# Fitting a minibinder to a purine nucleotide hydrolase

A phenylalanine flanked by glycines stood on a loop of the target, oxidized purine nucleoside triphosphate hydrolase from an uncultured bacterium. The site around it mixed hydrophobic side chains with lysines and acidic residues. Every structure and every verdict on binding here came from computation, not measurement.

Target sequence: MNKKITTLCLINKNGKVLLGMKKRGFGEGRWNGFGGKVHDGETIEETAMREIKEEAGITPIGMKKFGVILFKFKENGLEGNPDIEVNIFGASDFKGEITESEEMRPMWFAHGDIPFEDMWPDDKYWVSMFLAGKTFKGEFVFDDINTIISHDLEEVESL

Starting minibinder, 64 residues: MDNLTPEEREEFLALYRSHKRRYQAAARQGNEEGMKRIFGDVLFLFDVYDIEVDDEELLRLLSQ

Here is the predicted structure of the unmutated complex.
């Protein structure tokens, strides 16, 4: 079964993280970082840069890769779905004007105010590592899109 | 569907039909919680295969 390669980018600046409210489609009503699927002919880094530009109107400065998380789907009707690899990037600065798009409404959150209850269930496990400046690898196994069966998340020295 | 290889298209359709059957079984049983969960799973399937779909259109398709 094919593995789908995706990106996620978070801006962490001045004690706040920039998130987007998904306005329609898959994930509507949840806050998330900015990202999407890697296109043919793009590098993973190029995808991360393109997606946040499309979704929030900005270009990260000094973007770095912080983590790689593999999502697996093993039970209850999601069996057979492709694995999803999420390449997690971050930056402490950006160019451009933060702009609401058709897909996302950006907003800043202080680290203590991050709305985990309105985010995907895996976020509460790795976002704290990201905010601490740690580099990490992980695997999450889902029963359905909203239910984690098991996970393994570890800090690493390099990706 | 234009961005899918023939293999990916076949995989997608097989999974979609499986979810549709589960959705309709849940509907037949009056299992509204199950229907909502399966609908979310189908939306995810479309996203994984990079296929745009309107929620109302998908609800209609699942009920056919």

On the binder's second helix, F44 lay against that phenylalanine, target F26, and against target F73, I84 and I145. The first helix reached target K4 and the loop carrying L78 and G80. Each step made substitutions in the incumbent, the best binder so far.

## Step 1

Changing R to K at position 22 and F to W at position 44 left predicted affinity about the same. The larger ring kept target F26, F73 and I84 but lost I145, while position 22 remained marginal. Elsewhere, binder D41 and L45 gained target N81, binder R37 lost target D144, and binder E52 approached the like-charged target E103. Gains and losses may have cancelled, and the incumbent stayed.

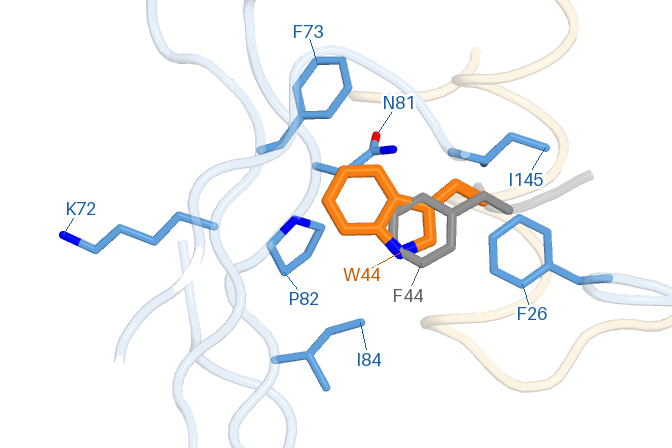
F to W at position 44 near target F26, F73, I84 and I145, with the old side chain gray, the new one orange and target residues blue. Only one of the repeated predictions is pictured each time, with dashes for its possible hydrogen bonds; the text goes by what most predictions agree on, which may be fewer bonds.

## Step 2

V to M at position 48 scored level with the incumbent and was not kept. The longer side chain still met target I84 but exchanged K4 for N81 and P82, apparently an even trade.

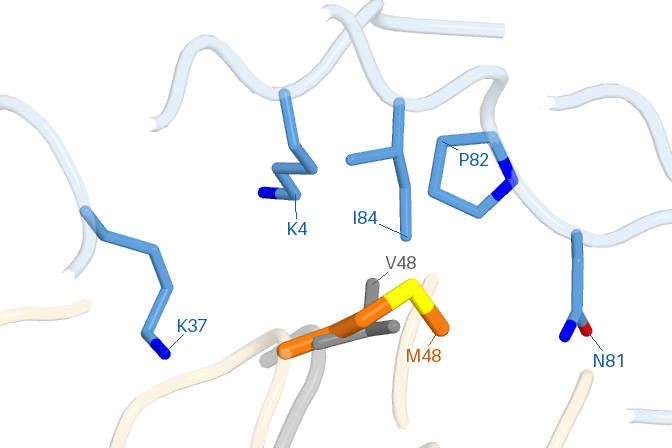
V to M at position 48, with target K4, N81, P82 and I84.

## Step 3

Together, E to Q at position 8, R to Q at position 37, L to V at position 43 and D to A at position 50 were predicted to weaken binding. Binder E8 had formed a salt bridge with target K4, and binder R37 had rested against target D144. Losing those charges may have mattered, but the discarded variant could not be placed reliably, and no substitution was isolated.

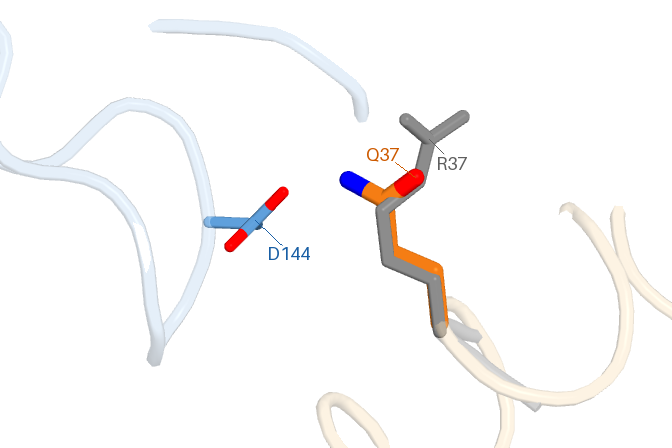
R to Q at position 37 beside target D144, overlaid on the incumbent's pose.

## Step 4

With F to L at position 44, the modelled interface held steady, and F44 stayed. Leucine reached target F26, F73 and I145, though not I84, suggesting that this patch did not require an aromatic ring.

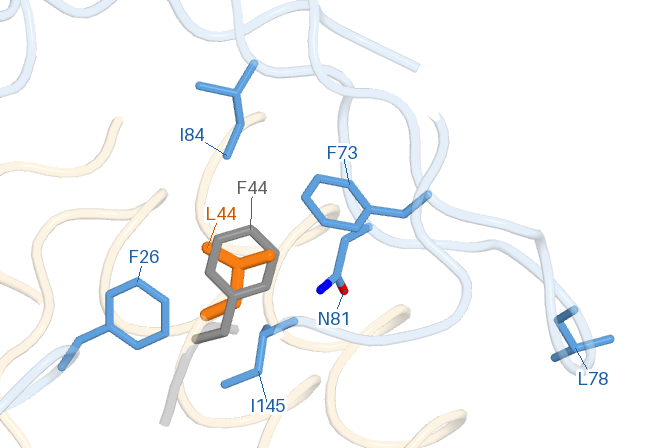
F to L at position 44 among target F26, F73, I84 and I145.

## Step 5

Predicted affinity increased with L to I at position 15 and L to F at position 43. Binder I15 added target N81 to the existing G80 contact. Where L43 had only grazed target F26, F43 lay against both G25 and F26, plausibly because a flat ring can cover the backbone exposed at a glycine. Both were carried forward, their shares of the gain unresolved.

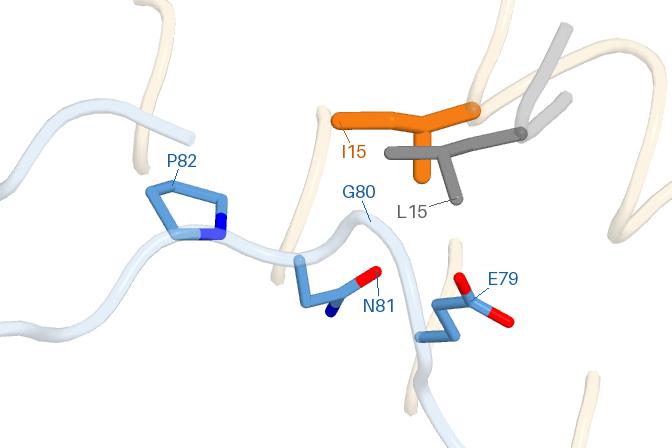
L to I at position 15 beside target G80 and N81.

## Step 6

The modelled interface deteriorated sharply on changing V to D at position 48 and D to Y at position 50. Binder V48 had contacted target K4 and I84, and binder D50 had paired with target K37. The rejected variant had no dependable pose; a charge beside isoleucine and a lost salt bridge were both plausible costs.

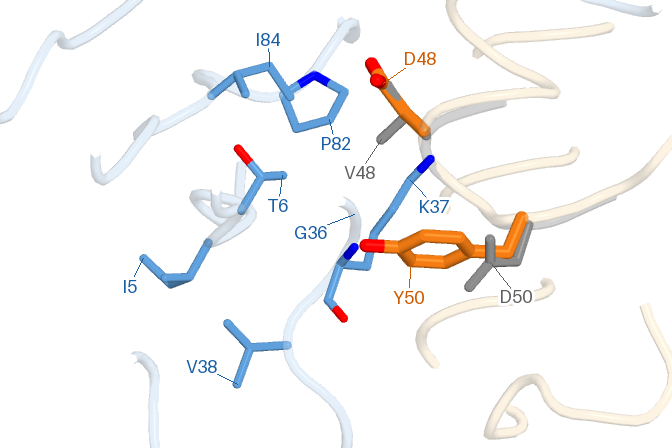
V to D at position 48 and D to Y at position 50, overlaid on the incumbent's pose near target K37 and I84.

## Step 7

F to W at position 43 was predicted to impair binding and was dropped. Phenylalanine had fitted against target G25 and F26, whereas tryptophan gave no trustworthy arrangement. Its double ring may have been too bulky for that loop.

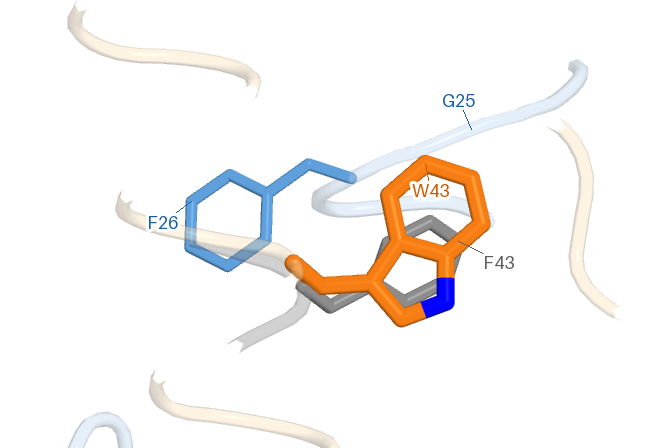
F to W at position 43 beside target G25 and F26.

## Step 8

S to N at position 18 with D to E at position 50 scored above the incumbent and replaced it. Binder N18 brushed target E79, where serine had made no lasting contact. Binder E50 stayed against target K37 without the former salt bridge, and gained packing and a hydrogen bond with target H39. Glutamate's extra methylene probably supplied the reach, although neither substitution was tested alone.

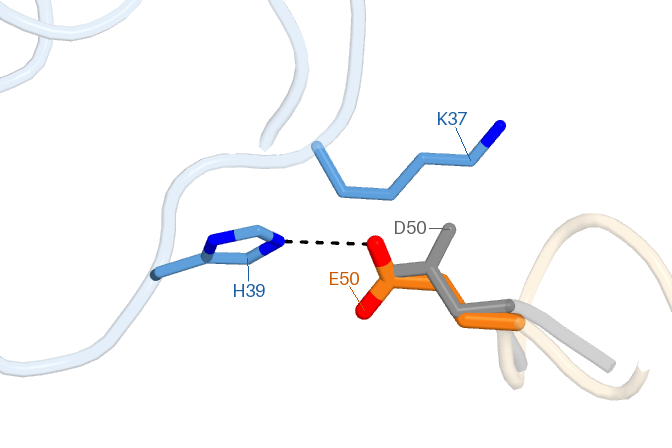
D to E at position 50, with target K37 and H39.

## Step 9

Predicted affinity decreased steeply with E to R at position 8 and E to L at position 50, and neither was kept. Leucine could not reproduce the hydrogen bond to target H39, and arginine put positive charge where E8 had skimmed target K4. With the variant's placement uncertain, either explanation remained an inference.

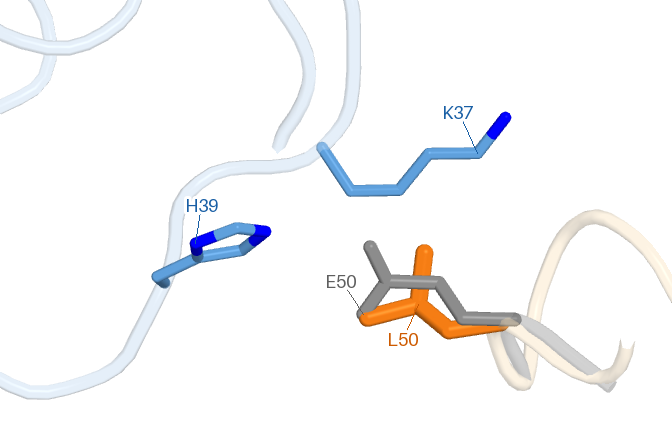
E to L at position 50, with target K37 and H39.

## Step 10

Changing E to Q at position 11 and E to K at position 50 was predicted to weaken binding greatly. Binder E11 had hydrogen-bonded to target N2 and formed a salt bridge with K4. Glutamine removed that charge, while binder K50 may have repelled target K37. No reliable complex emerged, and the incumbent stood.

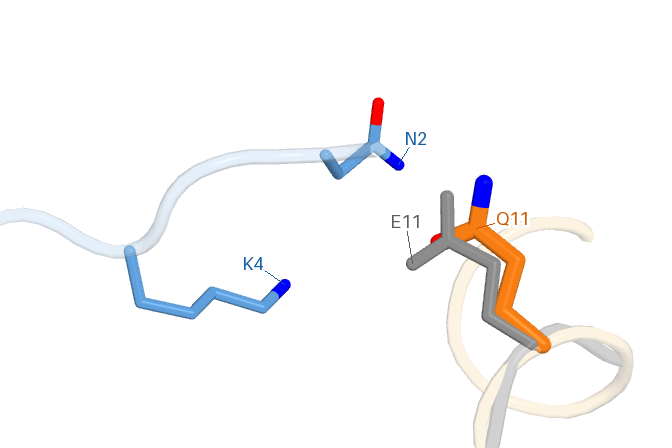
E to Q at position 11 near target N2 and K4, overlaid on the incumbent's pose.

## Step 11

E to S at position 7 and I to A at position 15 made little difference to predicted binding and were not retained. Position 7 stayed off the interface, and alanine only skimmed the target's G80 loop. Possibly in compensation, binder N18 settled against target E79 and binder R22 paired with target E75. The salt bridge to target K4 passed from binder E11 to E8.

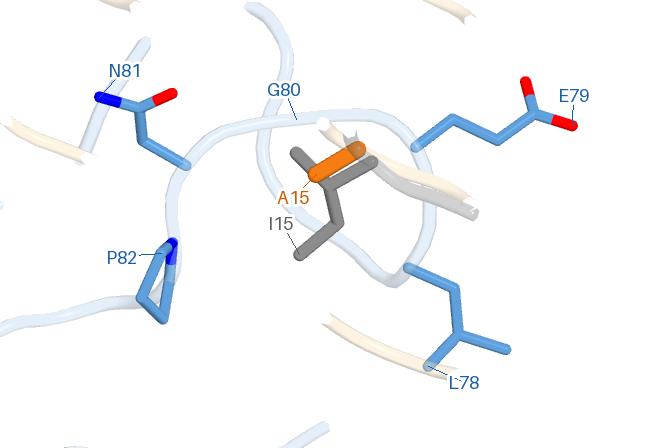
I to A at position 15 beside target L78, E79 and G80.

## Step 12

The modelled interface improved with D to M at position 41, which was carried forward. Aspartate had hydrogen-bonded to the backbone of target I145 but sat close to the negatively charged D144. Methionine gave up that bond and lay against target F73, D144 and I145, probably relieving repulsion while extending the hydrophobic contact.

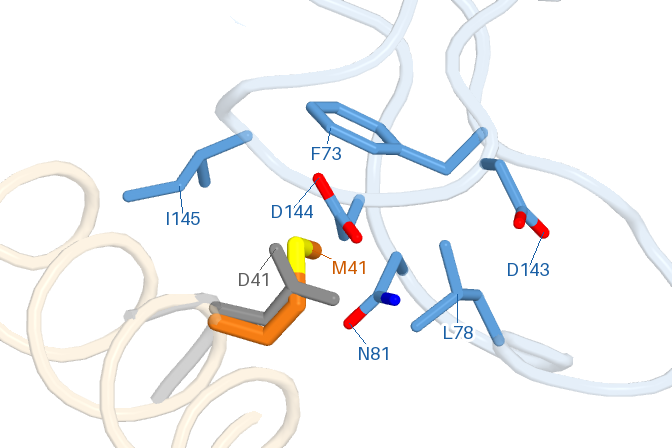
D to M at position 41 among target F73, D144 and I145.

## Step 13

F to L at position 44, tried on this incumbent, was predicted to strengthen binding and was kept. Both side chains met target F26, F73, I84 and I145, so the contacts did not explain the gain. The same substitution had been neutral in step 4; its new binder neighbours, M41 and F43, may have altered the fit.

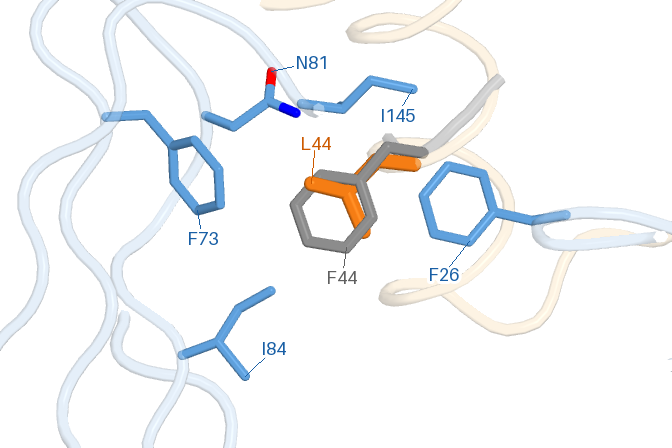
F to L at position 44, with target F26, F73, I84 and I145.

## Step 14

A variant with N to H at position 3, V to A at position 42, V to T at position 48 and D to E at position 55 scored above the incumbent and succeeded it. Only position 48 touched the target consistently, keeping target K4 and losing I84. The contacts offered no clear cause, and no single substitution could be credited.

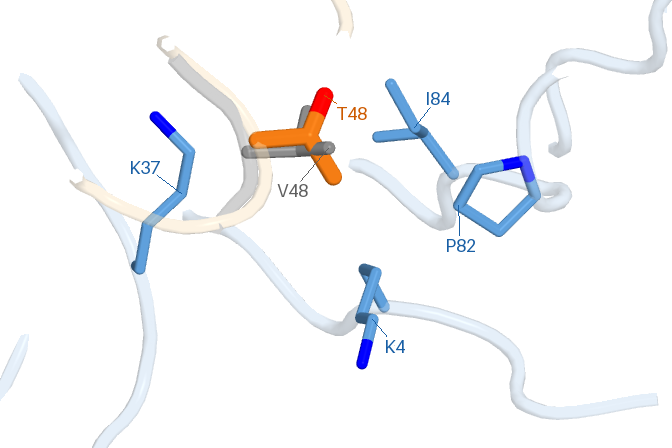
V to T at position 48 near target K4 and I84.

## Step 15

Predicted affinity hardly moved with D to S at position 47. Serine kept target F26 but lost the salt bridge and backbone hydrogen bond with K37, suggesting that these contributed little on balance. The incumbent retained D47.

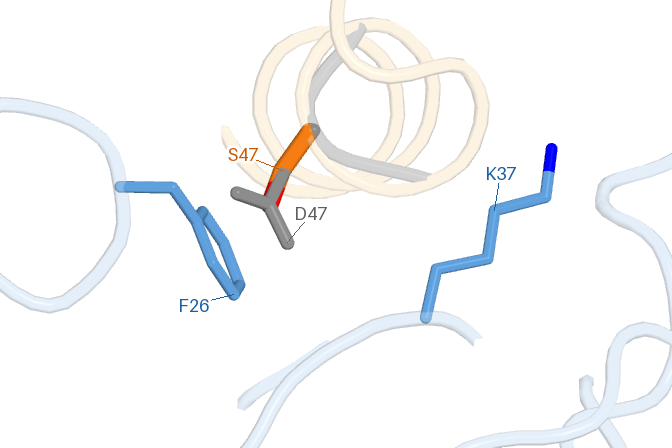
D to S at position 47, with target F26 and K37.

## Step 16

E to H at position 11 left the modelled interface about as good as before and was not adopted. Contact with target L78 gave way to a light touch on N2, while binder I15 gained target N81.

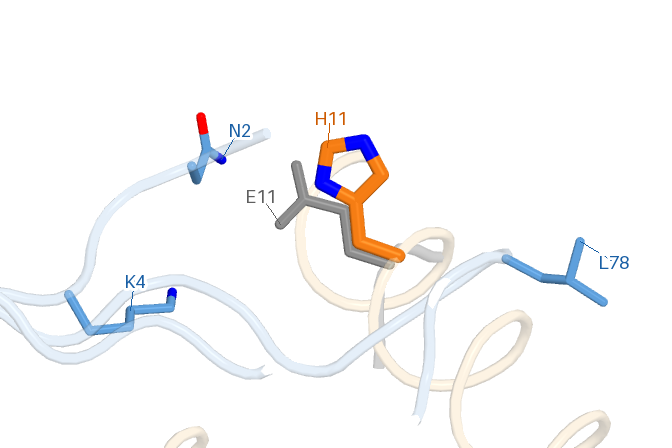
E to H at position 11 near target N2, K4 and L78.

## Step 17

L to E at position 44 with Y to E at position 49 scored far below the incumbent and was discarded. Binder L44 had occupied the patch of target F26, F73, I84 and I145, and binder Y49 had leaned on target K4 and P82. The variant's pose was uncertain. Burying a carboxylate among hydrophobic groups was a likely penalty, though losing the tyrosine may also have mattered.

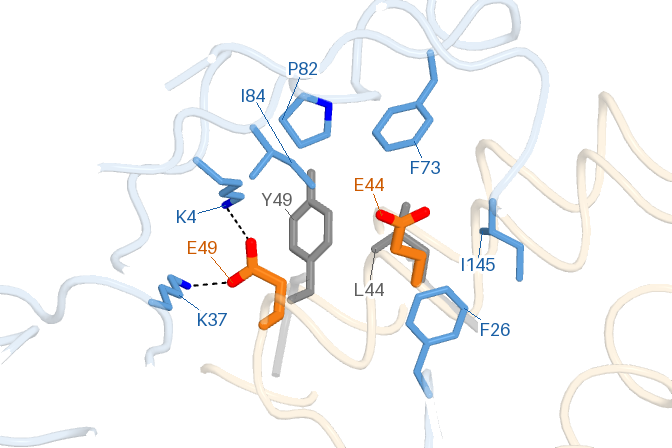
L to E at position 44 and Y to E at position 49, with target K4, F26, F73, P82 and I84.

## Step 18

With E to N at position 11, predicted binding was essentially unchanged, so E11 stayed. Like histidine, asparagine left target L78 and only grazed N2, suggesting a tolerant position in this incumbent.

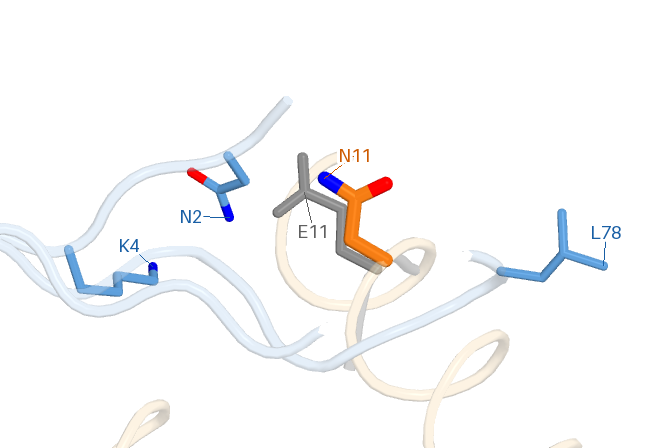
E to N at position 11 near target N2, K4 and L78.

## Step 19

F to H at position 43 scored on a par with the incumbent and did not replace it. Histidine kept target F26 but lost G25; binder I15 also left target G80, and binder N18 lost its hydrogen bond to the backbone of target E79. A small ring against F26 may have sufficed.

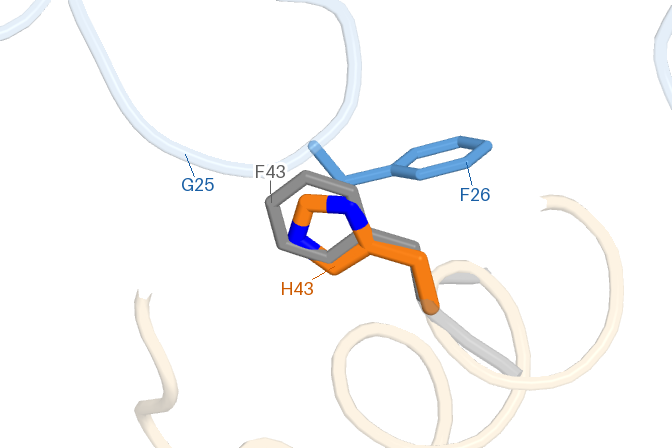
F to H at position 43 beside target G25 and F26.

## What the target wanted from a binder

The best design arose in step 14 and scored far above the start, with a confidently predicted interface. It carried H3, I15, N18, M41, A42, F43, L44, T48, E50 and E55.

Final sequence: MDHLTPEEREEFLAIYRNHKRRYQAAARQGNEEGMKRIFGMAFLLFDTYEIEVDEEELLRLLSQ

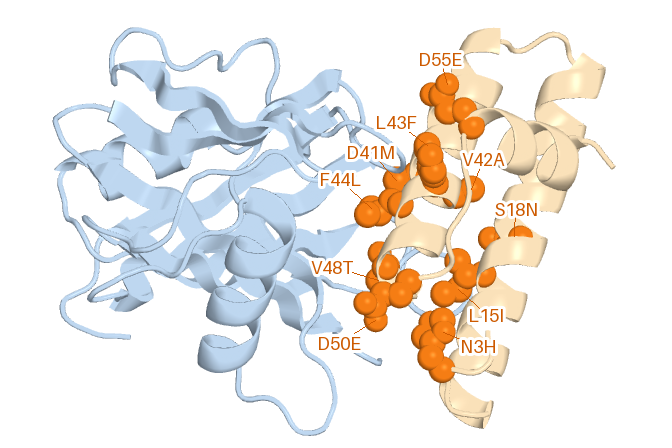
The final complex, with the target pale blue, the binder pale orange and side chains that differ from the start as orange spheres.

The predictions favored a hydrophobic centre on the binder's second helix: leucine at 44 against target F26, F73, I84 and I145, and methionine in place of aspartate at 41, beside target D144. A single ring at binder position 43 suited target F26.

Around that centre, they favored designs with glutamate at 50, facing target K37 and H39, and uncharged residues at 48 and 49, near target K4. The first helix lined the target's L78 loop, and binder R22 and R37 paired with acidic target residues, though neither arginine was tested alone. Binder positions 11, 15 and 47 tolerated some change.

The predictions argued against tryptophan at 43. They also disfavored variants that put an acid at 44, 48 or 49 or removed the one at 50, although each of those substitutions came with others.